An isoleucine on a loop of the DUF4189 domain-containing protein from Mycobacterium branderi sat at the heart of this site, surrounded by side chains from both halves of an antibody Fv. All structures here were predicted, and every statement about binding was inferred from them, with nothing measured.

The target sequence was: MVVAKAVAVGPVAHADGTYGAIYARPGGPNWAISLGQPTPAKAEDRAMVSCNHIACDKKLAFTDCGALAQRGFDYYAASGPTQPAAESAALAGLPDSSIATSGCNGSSPREENFRS

The starting Fv, numbered sequentially along each chain, was: VH: DVQLQESGPSLVKPSQTLSLTCSVTGDSITSDFWSWIRKFPGNRLEYMGYVNFRGGTNYNPSLKSRISITRDTSKNQYYLDLNSVTTEDTATYYCANIKGYYWGQGTLVTVSA VL: DIVLTQSPATLSVTPGNSVSLSCRASQSIERSVHWYQQKSHESPRLLIKAATERMSGIPSRFSGSGSGTDFTLSINSVETEDFGMYFCQQYNDNQLTFGGGTKLEIK

A model of the two together, with the target as the first chain:
């Protein structure tokens, strides 16, 4: 079974590893981050599945770095060009919070959630 | 801009199946959970059930023997089938995402002989 | 299932006055409650999510409070456009339920 399908090496403009998403459950403990995904849709799918609750909603879609601040079951997410910048922006958006998760795209796909 | 639109018959006879379609634009139905809700005369809301982003379903136990929610990802639509209807199923039917951010306009379905 | 009891069933108010609407859950649901407004011939509109978070575009006169089993929607200085039905809805588990509603009407 061979096909030299005439898929020339198209532009290597596929953005493998550049898309991330953060989901969180309003008023509850669930959250997830997905990093390094090839498309925005895949990043969102992985984060939604990993958040694991029907009420989880998208807090952030991002291409550089993202962070989720948490204060009890209140959440705020922000992006930034570096992980510290994203974290600072997330904390600024939710006074008296702490960082639940953060990370940057540009590597192999990975995810983390509230159970970690 | 996510928009939902219900369609289907406005009159159904008792013992028949009520079938409705929700057409979703502005987002893929594979990116959220999608639900059916109905409002009875007298302003009572009932959550009927949902289909998740992978096609799995969850139904209100009071409807479980009669309800089916399905989807067609190529048309970006999901569907309600309610079997063996009676006049007590007369209601305005809404499609909505499970989070309640987006609702269709609603469609009145009357069950009458 | 989780039963939500809303009271009062009808609340008559003169525009300009403030009101509070109650939603009580049959068991603790933390803050897993939404508040909806439904005016005549319209679809429900999400006002407050997670008991306290006002949705974008909702006037600041609406606020939500509560946790556990007792939840309150407050409307400060009711306007004529606010009359209609108000529902709470829980999402603590997969069997989502609505309260019976409170009708807010002109006195």
């Amino acid at each position: 079974m061979v096909v030299a399908k005439a898929v020339a090496v198209g532009p290597v403009a596929h953005a493998d590893g550049t898309y991330g998403a953060i989901y969180a459950r309003p008023g509850g403990p669930n959250w997830a981050i997905s990093l390094g995904q090839p498309t925005p849709a895949k990043a969102e799918d992985r984060a939604m599945v990993s958040c694991n609750h029907i009420a989880c909603d998208k807090k952030l879609a991002f291409t550089d770095c993202g962070a989720l601040a948490q204060r009890g079951f209140d959440y705020y997410a922000a992006s930034g060009p570096t992980q510290p910048a994203a974290e600072s922006a997330a904390l600024a958006g939710l006074p008296d919070s702490s960082i639940a998760t953060s990370g940057c795209n540009g590597s192999s796909p990975r995810e983390e959630n509230f159970r970690s | 801009d996510v928009q939902l639109q219900e369609s289907g018959p406005s009159l159904v006879k008792p013992s028949q199946t009520l079938s409705l379609t929700c057409s979703v634009t502005g987002d893929s139905i594979t990116s959220d959970f999608w639900s059916w809700i109905r409002k009875f005369p007298g302003n009572r809301l009932e959550y009927m059930g949902y289909v998740n982003f992978r096609g799995g379903t969850n139904y209100n136990p009071s409807l479980k023997s009669r309800i089916s929610i399905t989807r067609d990802t190529s048309k970006n639509q999901y569907y309600l089938d309610l079997n063996s209807v009676t006049t007590e199923d007369t209601a305005t039917y809404y499609c909505a995402n499970i989070k309640g951010y987006y609702w269709g306009q609603g469609t009145l379905v009357t069950v009458s002989a | 299932d989780i039963v939500l009891t809303q009271s009062p069933a009808t609340l008559s108010v003169t525009p300009g006055n403030s009101v509070s609407l109650s939603c009580r859950a049959s068991q603790s649901i933390e803050r897993s409650v939404h508040w909806y407004q439904q005016k005549s011939h319209e679809s429900p509109r999400l006002l407050i999510k997670a008991a306290t978070e006002r949705m974008s575009g909702i006037p600041s006169r609406f606020s939500g409070s509560g946790s556990g089993t007792d939840f309150t929607l407050s409307i400060n200085s009711v306007e004529t456009e606010d009359f209609g039905m108000y529902f709470c809805q829980q999402y603590n588990d997969n069997q989502l339920t609505f309260g019976g509603g409170t009708k807010l009407e002109i006195k």

That isoleucine, target Ile54, lay against heavy Phe33, Tyr50 and Ile98 and light Leu96. Heavy CDR2 reached the target helix bearing Asp45, Met48 and Val49, while light CDR1 met the target loop from Arg25 to Pro29, along with Phe73 and Asp74.

The first mutant combined heavy Y101N with light N92F. Heavy Tyr101, in CDR3, had leaned on target Asp57 and hydrogen-bonded to it, while light Asn92 only grazed target Arg25 and His53. The pair shifted predicted binding unfavorably, and no reliable pose emerged. Asparagine may have been too short to replace the tyrosine, though either change could have been responsible.

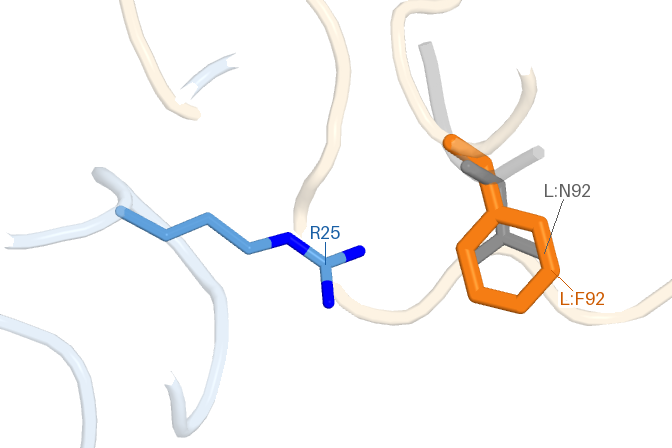
Light N92F is shown near target Arg25, with the old side chain gray, the new one orange and the target blue. Here and below, any dashes link polar atoms that lie close in one sampled model; only those that persist from model to model count as bonds in the text.

The next paired heavy D32N, at a CDR1 position without lasting target contact, with light N92Y at that same marginal CDR3 asparagine. The complex was predicted to form about as readily, so the parent sequence stayed. Light Tyr92 made a backbone hydrogen bond to target His53, and heavy Lys99 gained a salt bridge to target Asp57, with no evident net benefit.

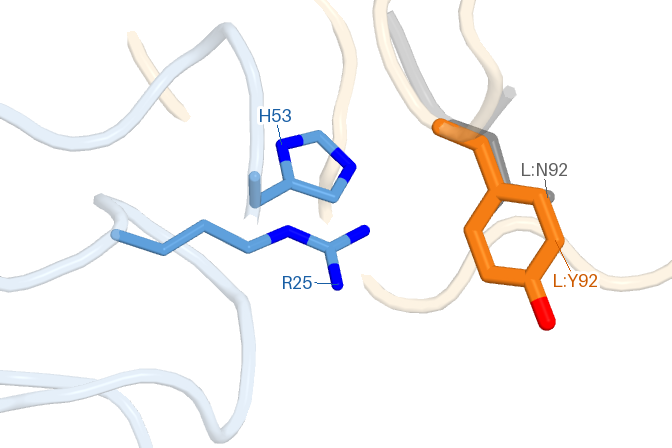
Light N92Y is shown with target Arg25 and His53.

Light E30L replaced a CDR1 glutamate that merely brushed target Gly27 and Phe73. The modelled interface bound far better, and this became the parent sequence. The leucine settled against target Phe73, and neighboring light Arg31 gained a main-chain hydrogen bond with target Gly27. An aromatic ring probably suited a nonpolar partner better than a carboxylate, which is costly to strip of water.

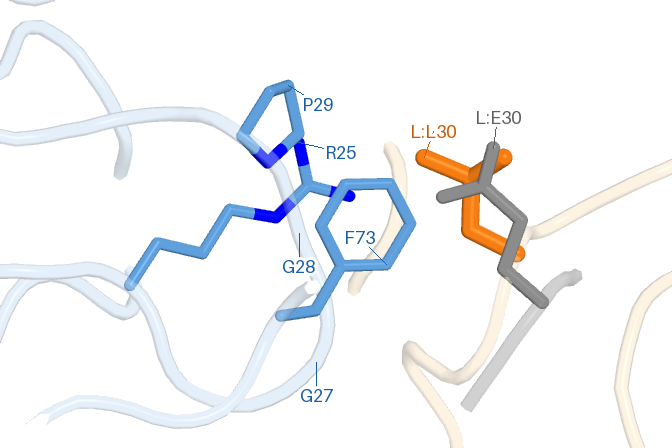
Light E30L is shown with target Gly27, Pro29 and Phe73.

Light L30F and L96M then altered the leucines resting on target Phe73 and Ile54, respectively. Predicted affinity trailed that of the parent sequence by a wide margin. Both new residues kept those partners, and the phenylalanine also reached target Pro29, but heavy Phe53 lost its packing with target Val49, as did heavy Tyr101 with target Asp57. The Fv may have shifted on the site.

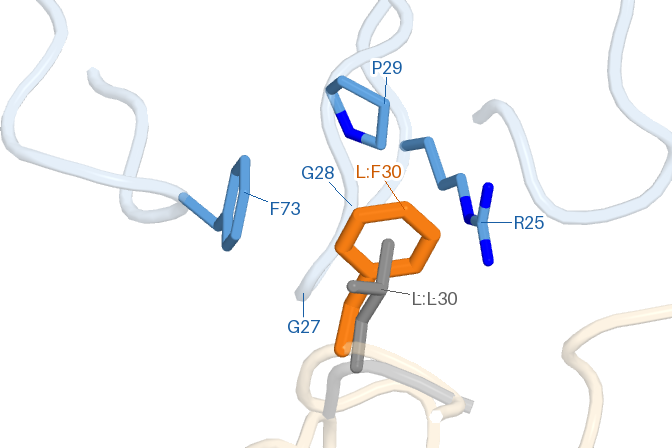
Light L30F is shown beside target Pro29 and Phe73.

Light L30F was also made alone, again replacing the leucine against target Phe73. In the model, it left the antibody worse at binding. The ring touched target Pro29 and Phe73, and the same heavy-chain packing disappeared, suggesting that extra bulk here came at a cost across the interface. The milder loss implied that light L96M had added to the damage in the previous mutant.

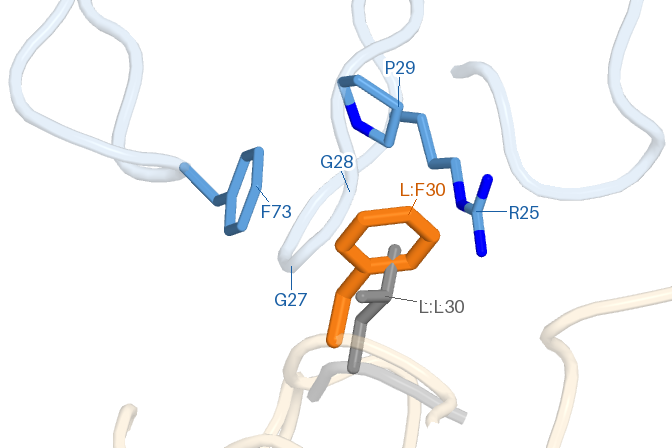
Light L30F is shown against target Phe73 and the loop around Gly27.

Light R31K came with light A50M. The arginine had formed a salt bridge with target Asp74 and hydrogen bonds to the backbone of Gly27 and Phe73, while the CDR2 alanine sat against target Pro26. Together they appeared to impair computed binding severely, leaving no dependable pose. Lysine cannot reproduce arginine's spread of hydrogen bonds, and methionine may have crowded the proline, but the two effects were not separated.

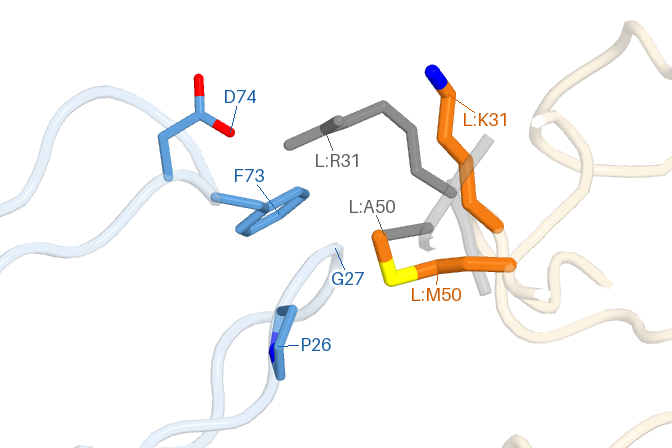
Light R31K and A50M are shown with target Pro26, Gly27, Phe73 and Asp74.

Light L30Q and S32D replaced the leucine on target Phe73 and a CDR1 serine hydrogen-bonded to target Arg25. Placed in the parent sequence, they shifted predicted binding sharply for the worse. The complex could not be modelled with confidence, so nothing suggested that the aspartate had paired usefully with the arginine. Losing the nonpolar leucine may also have contributed.

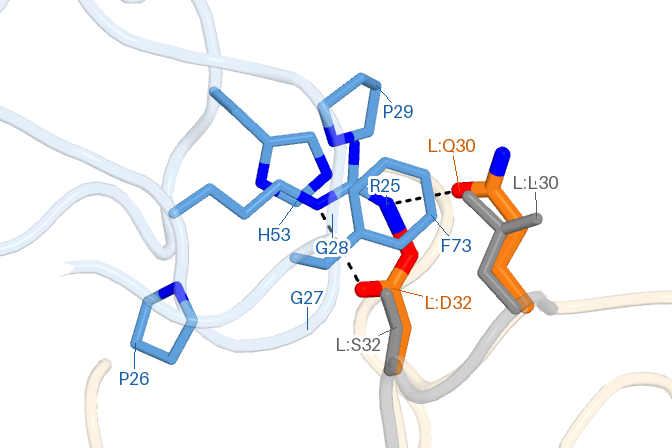
Light L30Q and S32D are shown with target Arg25, Pro29 and Phe73.

Light S32G simply removed the side chain at that contact with target Arg25. The complex was expected to form far less readily, and its geometry was uncertain. The missing hydroxyl, a more flexible loop, or both could have explained this.

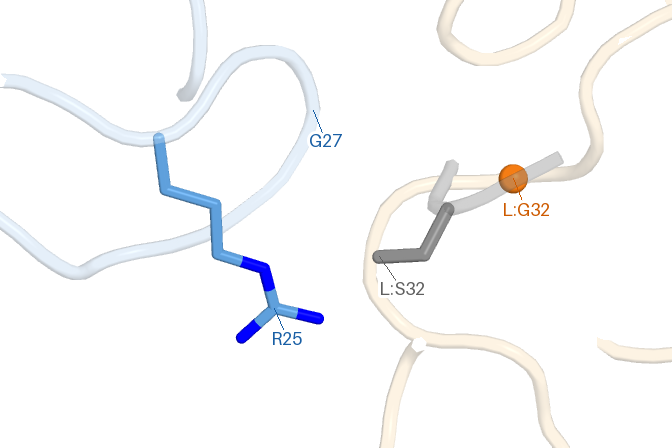
Light S32G, laid onto the earlier design's pose, is shown with target Arg25 and Gly27.

Heavy N52H was combined with light Y91L. The heavy CDR2 asparagine had no consistent partner, whereas the light CDR3 tyrosine hydrogen-bonded to target Pro26 and His53 and lay against Ala55. This mutant was predicted to bind better, and both changes were carried forward. The histidine made no steady contact, and the leucine only skimmed target His53, Ile54 and Ala55, so the contacts did not explain the gain.

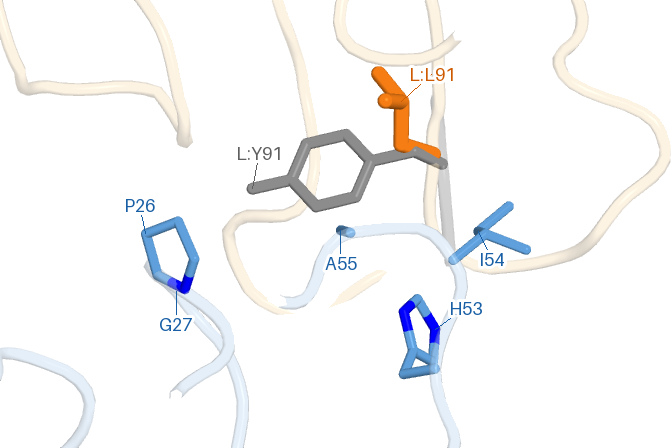
Light Y91L is shown with target Pro26, His53, Ile54 and Ala55.

Heavy I98M changed a CDR3 residue nestled against target Ile54. Its computed affinity fell far short of the parent sequence's. Methionine still touched the same residue, so no lost contact accounted for this; perhaps the stiffer, branched isoleucine fitted more precisely.

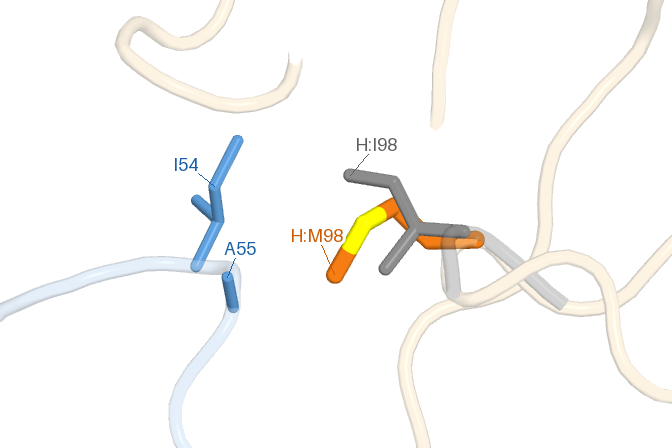
Heavy I98M is shown with target Ile54 and Ala55.

Heavy Y50L and light L96F altered two more neighbors of target Ile54, the tyrosine by now touching it only lightly and the leucine pressing against it. In the model, the antibody became much worse at binding. Both replacements contacted that isoleucine, and light Leu91 gained packing with target Ala55. The cause was not apparent, although the pocket's shape may have suffered.

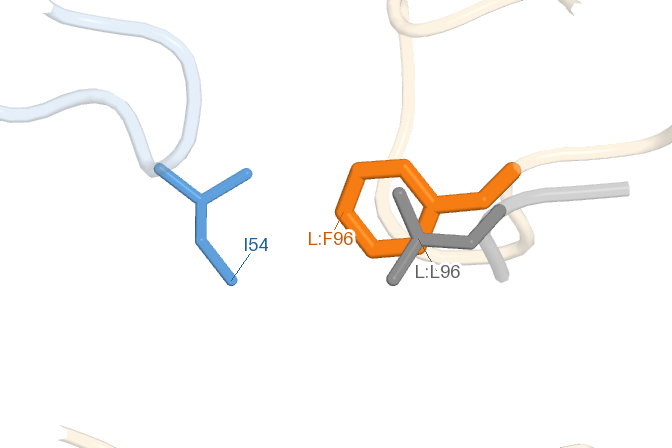
Light L96F is shown beside target Ile54.

Light L30F returned alongside light N92S. The leucine still lay on target Phe73, and the asparagine now hydrogen-bonded to target Arg25 and, through its backbone, to His53. The pair appeared to impair predicted binding. The phenylalanine again reached target Pro29 and Phe73, while the serine kept only the backbone bond. Since light L30F had already fared worse alone, the serine's share was unclear.

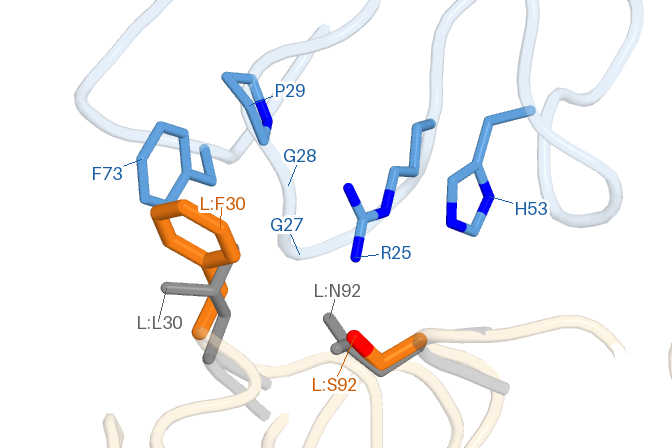
Light L30F and N92S are shown with target Arg25, Pro29, His53 and Phe73.

Light R31L and S32Q replaced the arginine that engaged target Gly27, Phe73 and Asp74 and the serine that held target Arg25. They moved modelled binding in a strongly unfavorable direction, with no trustworthy pose. Leucine could not have kept the salt bridge, and glutamine was possibly too long for the serine's place.

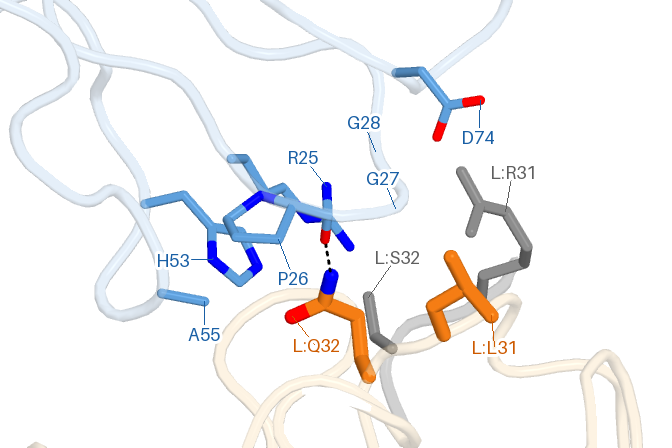
Light R31L and S32Q are shown with target Arg25, Gly27 and Asp74.

Light S32I exchanged the same partner of target Arg25 for a branched hydrocarbon. The complex was predicted to form much less readily, again without a convincing pose. Taken with glycine, and less directly with aspartate and glutamine, this suggested that both serine's small size and its hydroxyl mattered.

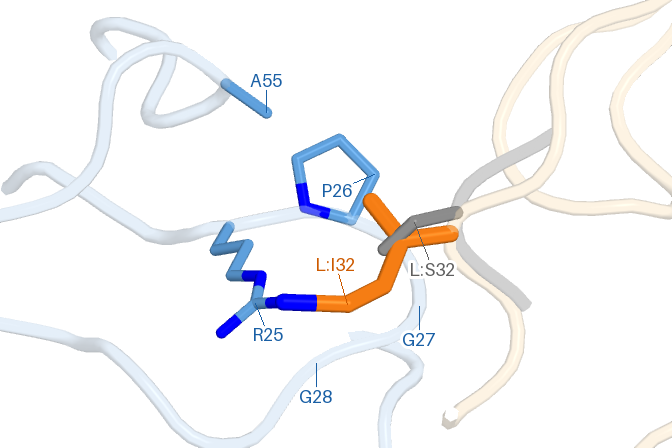
Light S32I is shown with target Arg25, Pro26, Gly27 and Ala55.

Heavy F33Y, in CDR1, and light L96V, in CDR3, changed two residues in contact with target Ile54. The computed interface bound better, and both were kept. The tyrosine stayed against the isoleucine and the valine hardly reached it, while heavy Tyr50 and light Leu91 now packed against it. The smaller valine may have let its neighbors close in, but neither change was tested alone.

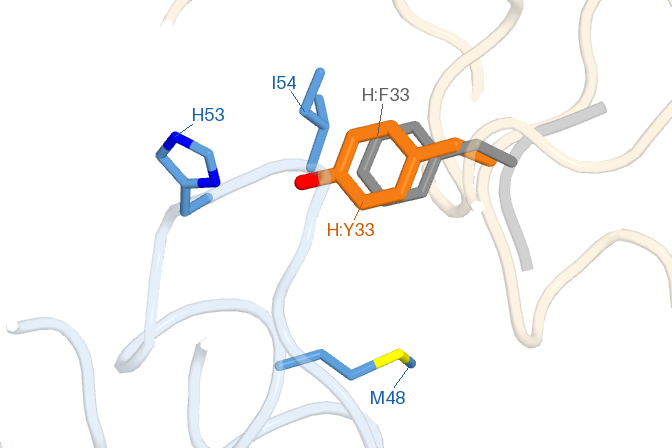
Heavy F33Y is shown with target Met48, His53 and Ile54.

This mutant was the best overall, carrying heavy F33Y and N52H and light E30L, Y91L and L96V. It had a confidently modelled interface and was predicted to bind far better than the starting Fv.

Its sequence was: VH: DVQLQESGPSLVKPSQTLSLTCSVTGDSITSDYWSWIRKFPGNRLEYMGYVHFRGGTNYNPSLKSRISITRDTSKNQYYLDLNSVTTEDTATYYCANIKGYYWGQGTLVTVSA VL: DIVLTQSPATLSVTPGNSVSLSCRASQSILRSVHWYQQKSHESPRLLIKAATERMSGIPSRFSGSGSGTDFTLSINSVETEDFGMYFCQQLNDNQVTFGGGTKLEIK

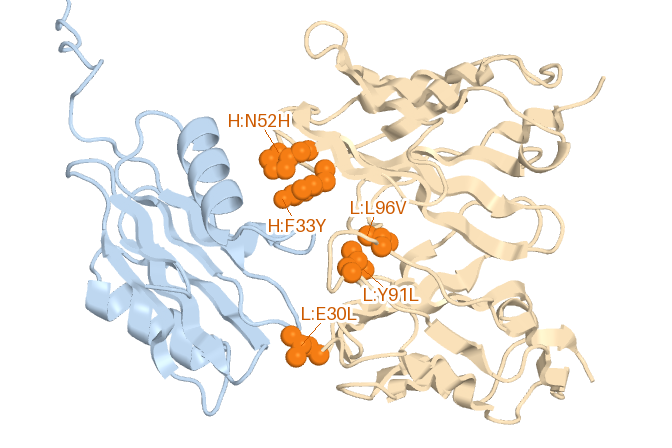
The final complex is shown with the target pale blue, the antibody pale orange and side chains differing from the start as orange spheres.

The predictions favored a closely fitted hydrophobic pocket around target Ile54, built from heavy Tyr33, Tyr50 and Ile98 and light Leu91, with a small valine at light 96. In light CDR1 they favored leucine at 30 against target Phe73, arginine at 31 for target Asp74 and nearby backbone, and serine at 32 for target Arg25. The best design also retained heavy Tyr101 and light Lys49 as polar partners of target Asp57, and heavy Phe53 and Arg54 on the target helix. What they disfavored was glutamate or phenylalanine at light 30, every replacement tried for light Ser32, and methionine at heavy 98. Mutants that replaced light Arg31 or put methionine or phenylalanine at light 96 also fared poorly, though always alongside another change.